# Mutating an antibody Fv against YcgL domain-containing protein BOV88_04830

The target was the YcgL domain-containing protein BOV88_04830, from Gammaproteobacteria.

Target sequence: MHCWIYKSSRKQEMYLYLADQDGYDDLPEPLRQGFGKPSLVMNLELGSDRKLARVDAGQVLEALRVQGYFLQMPPDLEPDMDYGDRP

Starting Fv, numbered sequentially along each chain: VH: QVQLVQSGAEVKKPGASVKVSCKASGYTFTKYNIHWVRQAPGQGLEWMGRIYPPEGVTKYAPRLQDRVTMTRDTSTSTVYMELSSLRSEDTAVYYCARAKPNLIDYWGQGTTVTVSS VL: DVVMTQSPLSLPVTLGQPASISCKSSQSVLAPDEYTDLNWFQQRPGQSPRRLIYWTSYRDSGVPDRFSGSGSGTDFTLKISRVEAEDVGVYYCMQDLLTPYTFGQGTRLEIK

Here is the predicted structure of the unmutated complex.
Amino acid sequence: MHCWIYKSSRKQEMYLYLADQDGYDDLPEPLRQGFGKPSLVMNLELGSDRKLARVDAGQVLEALRVQGYFLQMPPDLEPDMDYGDRP
Amino acid sequence: QVQLVQSGAEVKKPGASVKVSCKASGYTFTKYNIHWVRQAPGQGLEWMGRIYPPEGVTKYAPRLQDRVTMTRDTSTSTVYMELSSLRSEDTAVYYCARAKPNLIDYWGQGTTVTVSS
Amino acid sequence: DVVMTQSPLSLPVTLGQPASISCKSSQSVLAPDEYTDLNWFQQRPGQSPRRLIYWTSYRDSGVPDRFSGSGSGTDFTLKISRVEAEDVGVYYCMQDLLTPYTFGQGTRLEIK
């Protein structure tokens, strides 16, 4: 499955995966309001065996099939970690 | 305008199969899942399953998975639901419904299936 | 399966008065993206269901603002601020986080 990955203009380290390059305007209004202007980061051919940095490829594929998008939330701050070490 | 038009009413005997069609129009067929939901007379709604049109990938309710098959024809923008080994308790109105992104938003008119001896 | 429990199952209401319908899920329906996958549908007599509310509180396009949804965790509410004659029908909550997707039993709203 080919997918497009966008960066949020409003929230650092929030990414949106879409199954359709033109699919942003089709998303529910609350999601678009929270995500802001999408900036394309990359596109790739996604398979269940693909290694992704912070997410499971199988989970992303399922979300793309079920709902047409996958929203990767920013990582939470851990008490023992500095932001400089974030992935 | 979005439309989901289903095939006509069916009367079947126990042990037979039924195949209901759902023709989509007014939107890009491959962008939305199609779900099937049924409603027995005087009863609530039961989700039967969904199909993802680009790949034909399905997910069925476990209670029905041995008897239900969902298929699609992208060239006619049509989905089909086939239920086999019919029983009297399968008497219901069968709805197809569009979902985007995971939100069922438009329903077909329903197809009445009556299973009687 | 996630069990969705509605109350009341029958709701006679005087025209112009408020109505409230409860829906409880047997487990949380909060998605990983922090939206709560709880929907409300209206089925008028002899018609197909129609979506009213998605993600707990967002009204679908064309739904009058006298309808509102709220809730968190496992407890959800649909409210109608002033019931009109066209509101007669059956109301269903539904969760679409986990398969099989499941509906409440339905609440029949009638004008008394």

Nothing here was measured: all structures and outcomes were computational predictions.

## Round 1: light Pro32 to Tyr and light Trp55 to Val

Consider light Pro32 to Tyr with light Trp55 to Val. Predicted affinity fell relative to the template, the best design so far and initially the starting Fv. In CDR-L1, Pro32 had only grazed target Met73, while in CDR-L2, Trp55 had covered target Pro28, Pro30 and Leu31. Losing that broad ring may have been the problem, but the mutations came together and the variant could not be placed reliably.

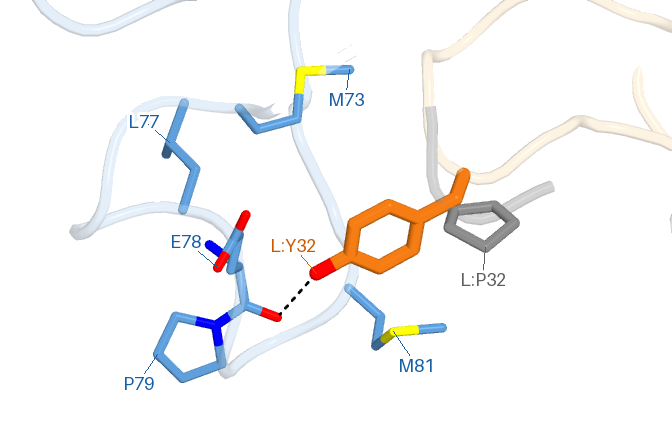
Light Pro32 to Tyr, with the old side chain gray, the new one orange and target residues, including Met73 and Leu77, blue. Here and below, any dashes link polar atoms that lie close in one sampled model; the text goes by what most predictions agree on, which may be fewer bonds.

## Round 2: light Tyr58 to Val

Changing light Tyr58 to Val sharply decreased predicted affinity. This CDR-L2 tyrosine had rested against target Pro30, and without it the binding arrangement became uncertain. Aromatic rings stack well on proline, and a short, branched valine probably could not substitute.

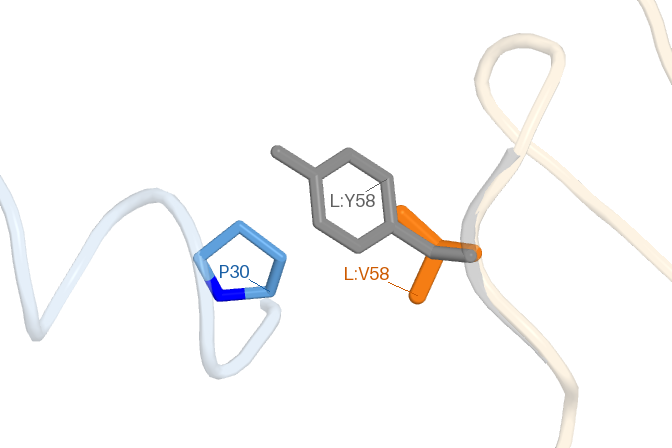
Light Tyr58 to Val beside target Pro30, overlaid on the template's pose.

## Round 3: heavy Asn102 to Asp

The heavy Asn102 to Asp variant was predicted to bind worse than the template. Asn102, in CDR-H3, had lain against target Gln67. Aspartate is nearly the same shape, so its negative charge was the likely difficulty, though there was no dependable structure to confirm this.

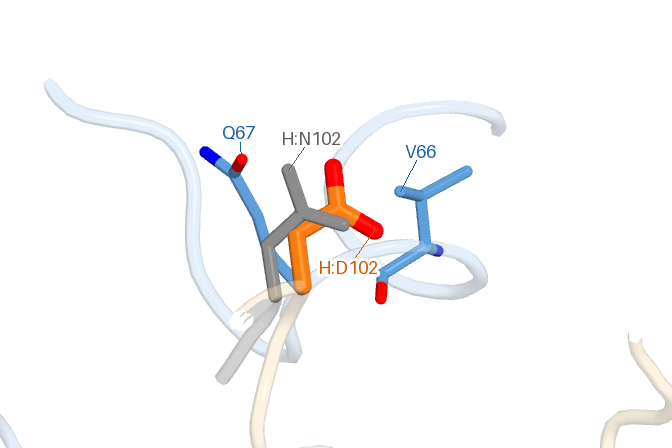
Heavy Asn102 to Asp near target Val66 and Gln67, overlaid on the template's pose.

## Round 4: light Glu34 to Ala

With light Glu34 mutated to Ala, modelled binding appeared unaffected, and the template stayed. The CDR-L1 glutamate had leaned on target Met73, which alanine hardly reached, while heavy Asn102 picked up contact with target Val66. The glutamate's packing seemed to contribute little.

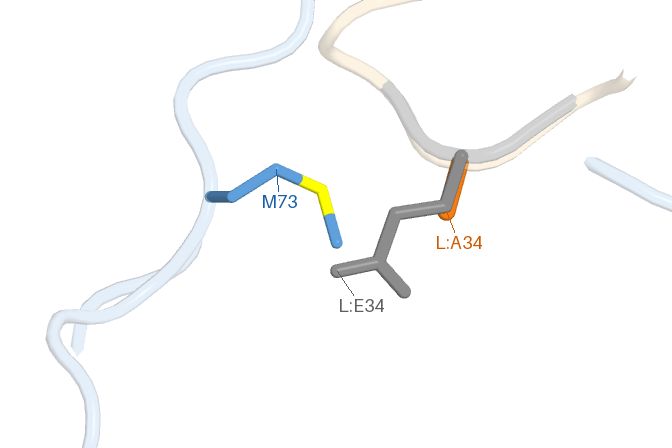
Light Glu34 to Ala beside target Met73.

## Round 5: heavy Tyr52 to Asp

Next came heavy Tyr52 to Asp, which left predicted affinity far below the template's. This CDR-H2 ring had packed against target Met1 and Arg65. Aspartate can pair with arginine in principle, but no convincing complex emerged, suggesting that these long side chains needed a broad surface to lie on.

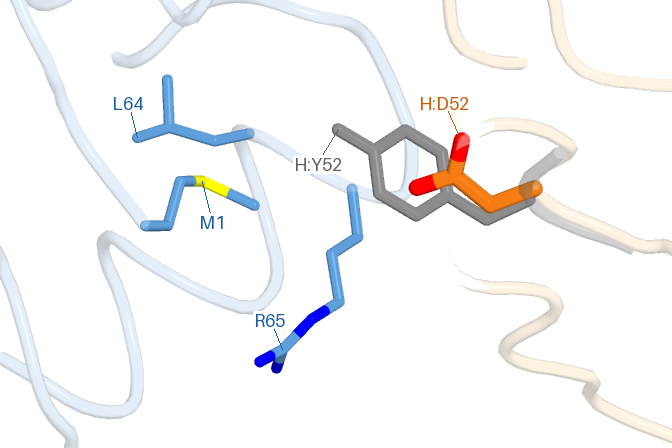
Heavy Tyr52 to Asp near target Met1, Leu64 and Arg65, overlaid on the template's pose.

## Round 6: heavy Tyr52 to Phe and light Tyr54 to Thr

Together, heavy Tyr52 to Phe and light Tyr54 to Thr greatly decreased computed affinity. Phenylalanine kept the ring that had met target Met1 and Arg65, whereas threonine removed a framework ring that had met target Pro28. The latter was the more drastic change, but with the pose unresolved and neither mutation tested alone, either could have been responsible.

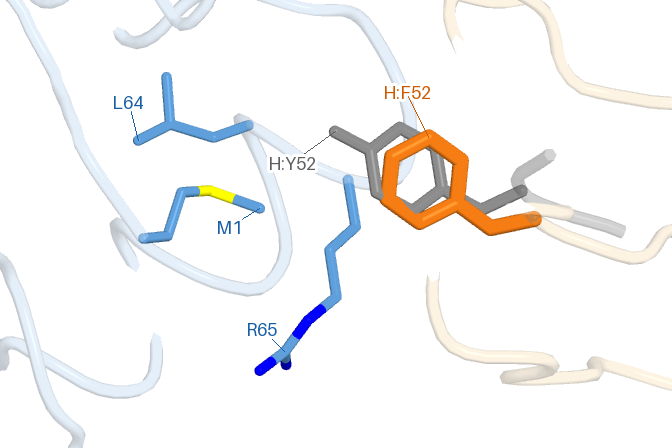
Heavy Tyr52 to Phe near target Met1, Leu64 and Arg65.

## Round 7: light Tyr101 to Leu

The light Tyr101 to Leu variant was expected to bind far worse. This CDR-L3 tyrosine had only brushed target Val66, yet the variant had no reliable placement. The contacts did not explain so large a loss; perhaps the ring supported neighbouring loops.

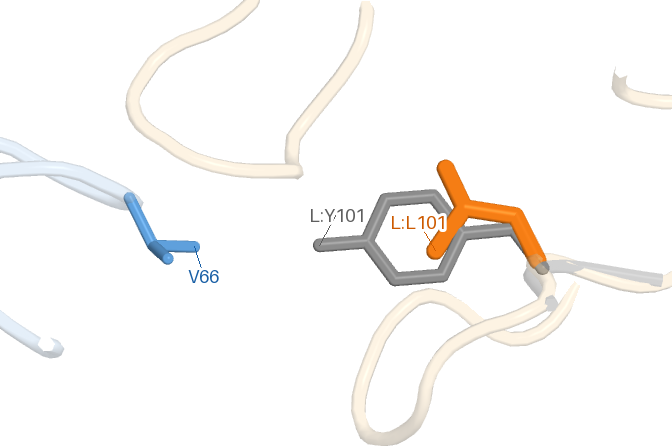
Light Tyr101 to Leu near target Val66, overlaid on the template's pose.

## Round 8: light Tyr35 to Asp

With light Tyr35 changed to Asp, predicted binding appeared greatly diminished. The CDR-L1 tyrosine had pressed against target Leu31 and hydrogen-bonded to its backbone. Where aspartate would sit was unclear, but a small, charged group was probably a poor partner for leucine.

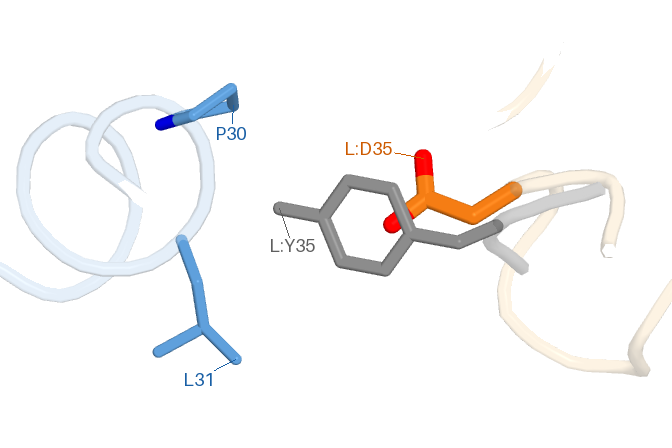
Light Tyr35 to Asp near target Pro30 and Leu31, overlaid on the template's pose.

## Round 9: heavy Asn102 to Thr

Take heavy Asn102 to Thr: predicted affinity was about level with the template's, and the mutation was not kept. Threonine gave up the contact with target Gln67 and formed no lasting replacement. That contact therefore looked dispensable, which supported charge as the trouble with aspartate.

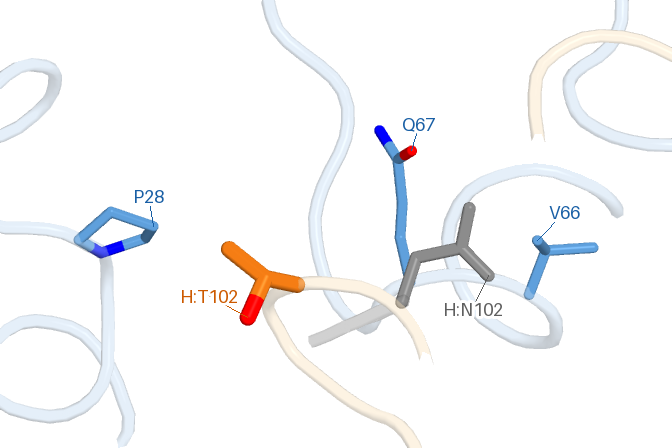
Heavy Asn102 to Thr with target Pro28, Val66 and Gln67.

## Round 10: heavy Tyr52 to Asn

Mutating heavy Tyr52 to Asn cut predicted affinity steeply. The ring against target Met1 and Arg65 was gone again, and the complex was again poorly defined. Since neutral asparagine fared much like aspartate, lost packing was a likelier cause than charge.

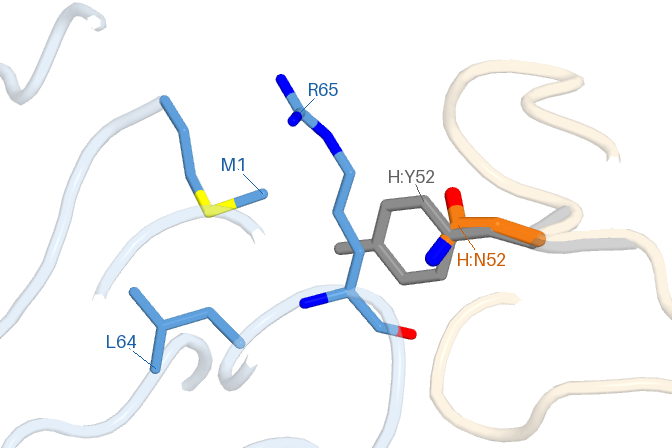
Heavy Tyr52 to Asn near target Met1, Leu64 and Arg65, overlaid on the template's pose.

## Round 11: light Tyr58 to Ser

The light Tyr58 to Ser variant was predicted to bind much worse. Serine offered little to replace the ring on target Pro30, and no trustworthy pose resulted. Both polar and hydrophobic replacements had now done badly, pointing to the ring's size and flat face.

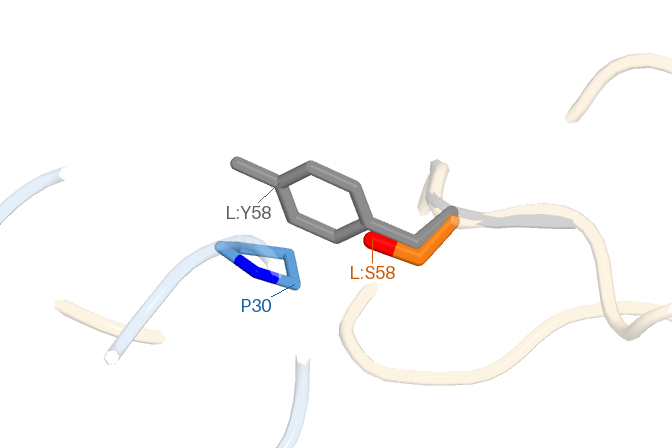
Light Tyr58 to Ser beside target Pro30, overlaid on the template's pose.

## Round 12: heavy Pro101 to Tyr and light Tyr35 to Phe

In the presence of heavy Pro101 to Tyr and light Tyr35 to Phe, modelled binding appeared greatly enhanced, and this variant became the template.

In CDR-H3, Pro101 had touched target Leu27, Pro28, Gln67 and Tyr69. Tyrosine traded the Gln67 contact for one with Asp26, kept the rest, and hydrogen-bonded to the target backbone at Asp26 and Leu27, which proline cannot do. Light Phe35 lost the hydrogen bond to target Leu31 but lay against both Pro30 and Leu31, and heavy Asn102 gained contact with target Val66. The new tyrosine's reach and the phenylalanine's nonpolar fit could each have helped; their shares were not separated.

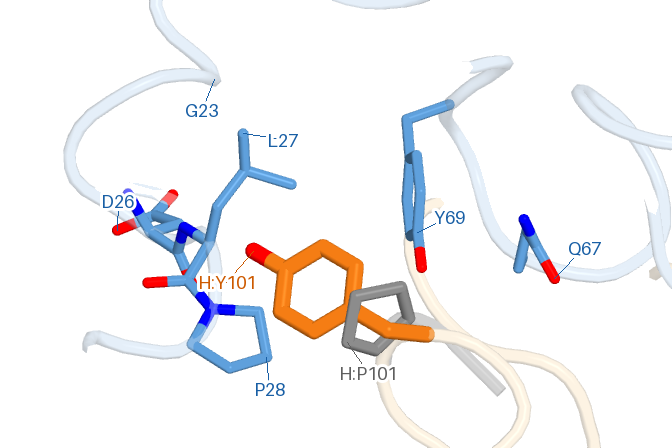
Heavy Pro101 to Tyr among target Gly23, Asp26, Leu27, Pro28, Gln67 and Tyr69.

## Round 13: light Tyr58 to Val

Consider light Tyr58 to Val again. Against the new template, it also lowered predicted affinity sharply. Removing the ring from target Pro30 once more left the pose uncertain, so the previous round's mutations had apparently not made this contact optional.

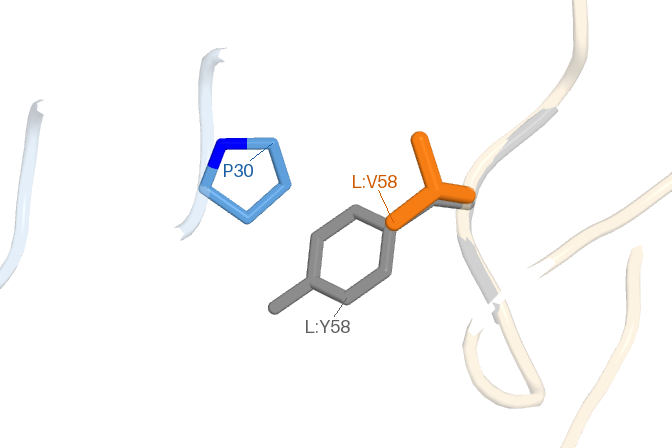
Light Tyr58 to Val beside target Pro30, overlaid on the template's pose.

## Round 14: light Tyr54 to Ile

The light Tyr54 to Ile mutation greatly decreased computed affinity. Tyrosine had sat against target Pro28, which isoleucine only skimmed, and new packing between heavy Lys31 and target Asp20 did not compensate. As with threonine in round 6, a branched side chain probably lacked the ring's reach, even though this one was hydrophobic.

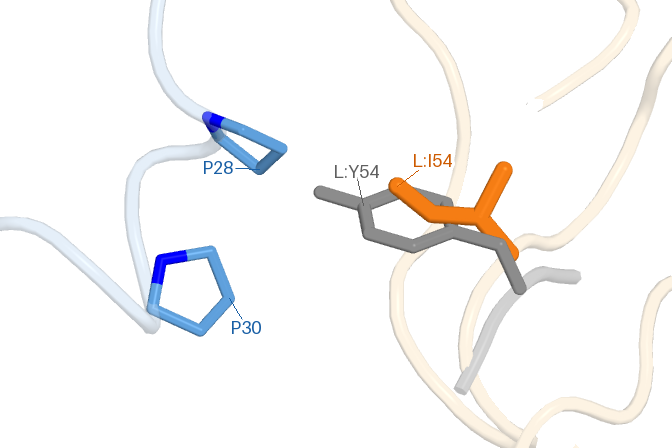
Light Tyr54 to Ile near target Pro28 and Pro30.

## Round 15: heavy Asn102 to Gly

The heavy Asn102 to Gly variant was predicted to bind better and became the template. Asparagine had packed against target Val66 and Gln67, which glycine scarcely touched. Meanwhile, heavy Tyr101 moved its hydrogen bonding from the backbone of target Asp26 and Leu27 to that of Gly23. Light Tyr54 gained contact with target Pro30, and light Pro32 lost contact with target Tyr83. Glycine's small size and flexible backbone may have let CDR-H3 settle in a way that asparagine, aspartate and threonine did not.

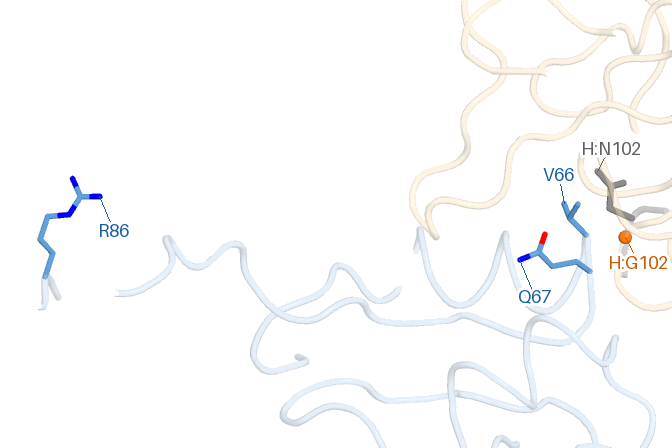
Heavy Asn102 to Gly with target Val66, Gln67 and Arg86.

## Round 16: light Asp37 to Lys

With light Asp37 changed to Lys, predicted binding appeared enhanced, and the mutation joined the template. The CDR-L1 aspartate had made no consistent target contact, and lysine only grazed target Tyr69. However, light Asp33 regained a hydrogen bond to Tyr69 seen in the starting design, and heavy Tyr101 packed against target Gly23. The benefit may have been indirect, or the charge reversal may have suited a target that is acidic overall.

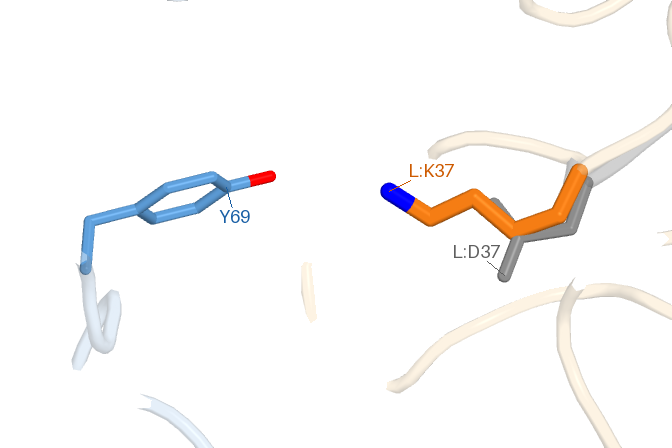
Light Asp37 to Lys near target Tyr69.

## Round 17: light Glu34 to Tyr

Take light Glu34 to Tyr: predicted affinity was essentially unchanged, so the template stayed. Tyrosine kept the contact with target Met73, reached Leu77 and formed a backbone-to-backbone hydrogen bond with Asp85. Light Phe35 also met target Tyr83 and Gly84, and light Thr36 made a backbone hydrogen bond to target Asp85, but light Asp33 lost its bond to target Tyr69. That loss may have offset the gains, or contacts near the target's C-terminus may have been worth little.

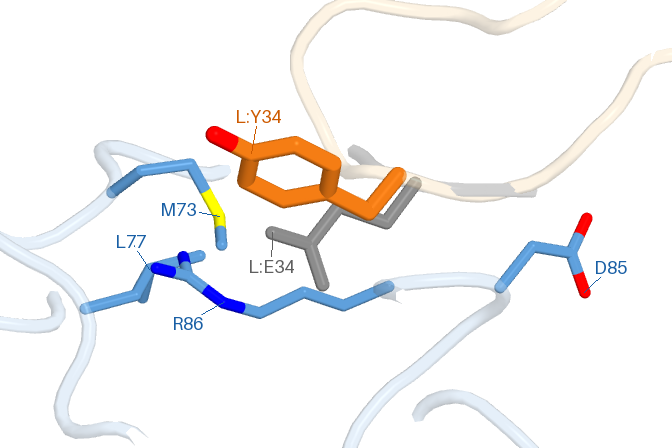
Light Glu34 to Tyr with target Met73, Leu77, Asp85 and Arg86.

## Round 18: heavy Asn33 to Glu

Changing heavy Asn33 to Glu greatly decreased predicted affinity. This CDR-H1 asparagine had hydrogen-bonded to the backbone of target Arg65 and Val66, residues that glutamate barely met. Heavy Arg50 also lost its packing against target Val66, as did heavy Tyr52 against target Met1 and Arg65. A salt bridge gained between heavy Lys100 and target Asp26 did not make up the difference. Longer than asparagine and unable to donate a side-chain hydrogen bond, glutamate probably disrupted the whole patch.

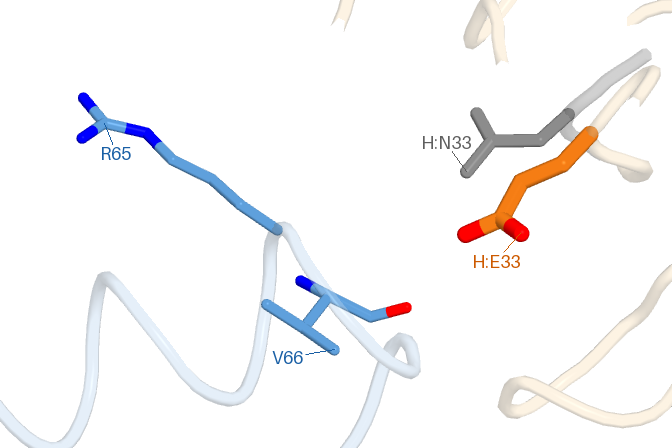
Heavy Asn33 to Glu beside target Arg65 and Val66.

## The resulting design

The best design was the template from round 16, carrying heavy Pro101 to Tyr, heavy Asn102 to Gly, light Tyr35 to Phe and light Asp37 to Lys. It was predicted to bind far better than the starting Fv, with a confidently modelled interface.

Final sequence: VH: QVQLVQSGAEVKKPGASVKVSCKASGYTFTKYNIHWVRQAPGQGLEWMGRIYPPEGVTKYAPRLQDRVTMTRDTSTSTVYMELSSLRSEDTAVYYCARAKYGLIDYWGQGTTVTVSS VL: DVVMTQSPLSLPVTLGQPASISCKSSQSVLAPDEFTKLNWFQQRPGQSPRRLIYWTSYRDSGVPDRFSGSGSGTDFTLKISRVEAEDVGVYYCMQDLLTPYTFGQGTRLEIK

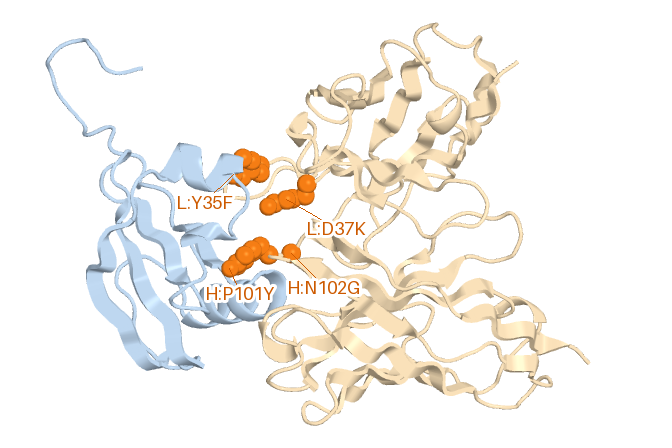
The whole final complex, with the target pale blue, the binder pale orange and side chains that differ from the start as orange spheres.

## What this target wants from a binder

The predictions favored aromatic rings over target Pro28, Pro30 and Leu31, supplied by light Phe35, Tyr54, Trp55 and Tyr58. Around target Arg65 and Val66, they favored a ring at heavy 52 and a short hydrogen-bonding amide at heavy 33. Light Tyr101 was worth keeping despite its slight contact. Salt bridges joined heavy Lys31, Arg50 and Glu55 to target Asp20, Glu62 and Arg65 respectively, though these positions were never varied.

In CDR-H3, the preferred residues were tyrosine at heavy 101, introduced only alongside light Phe35, and glycine at heavy 102. Lysine was favored over aspartate at light 37, while light 34 tolerated both small and large side chains.

The predictions argued against replacing the interface rings with smaller side chains, whether polar or hydrophobic, and against acidic residues at heavy 33 or 102. Extra contacts with the target's C-terminal tail brought no net predicted gain.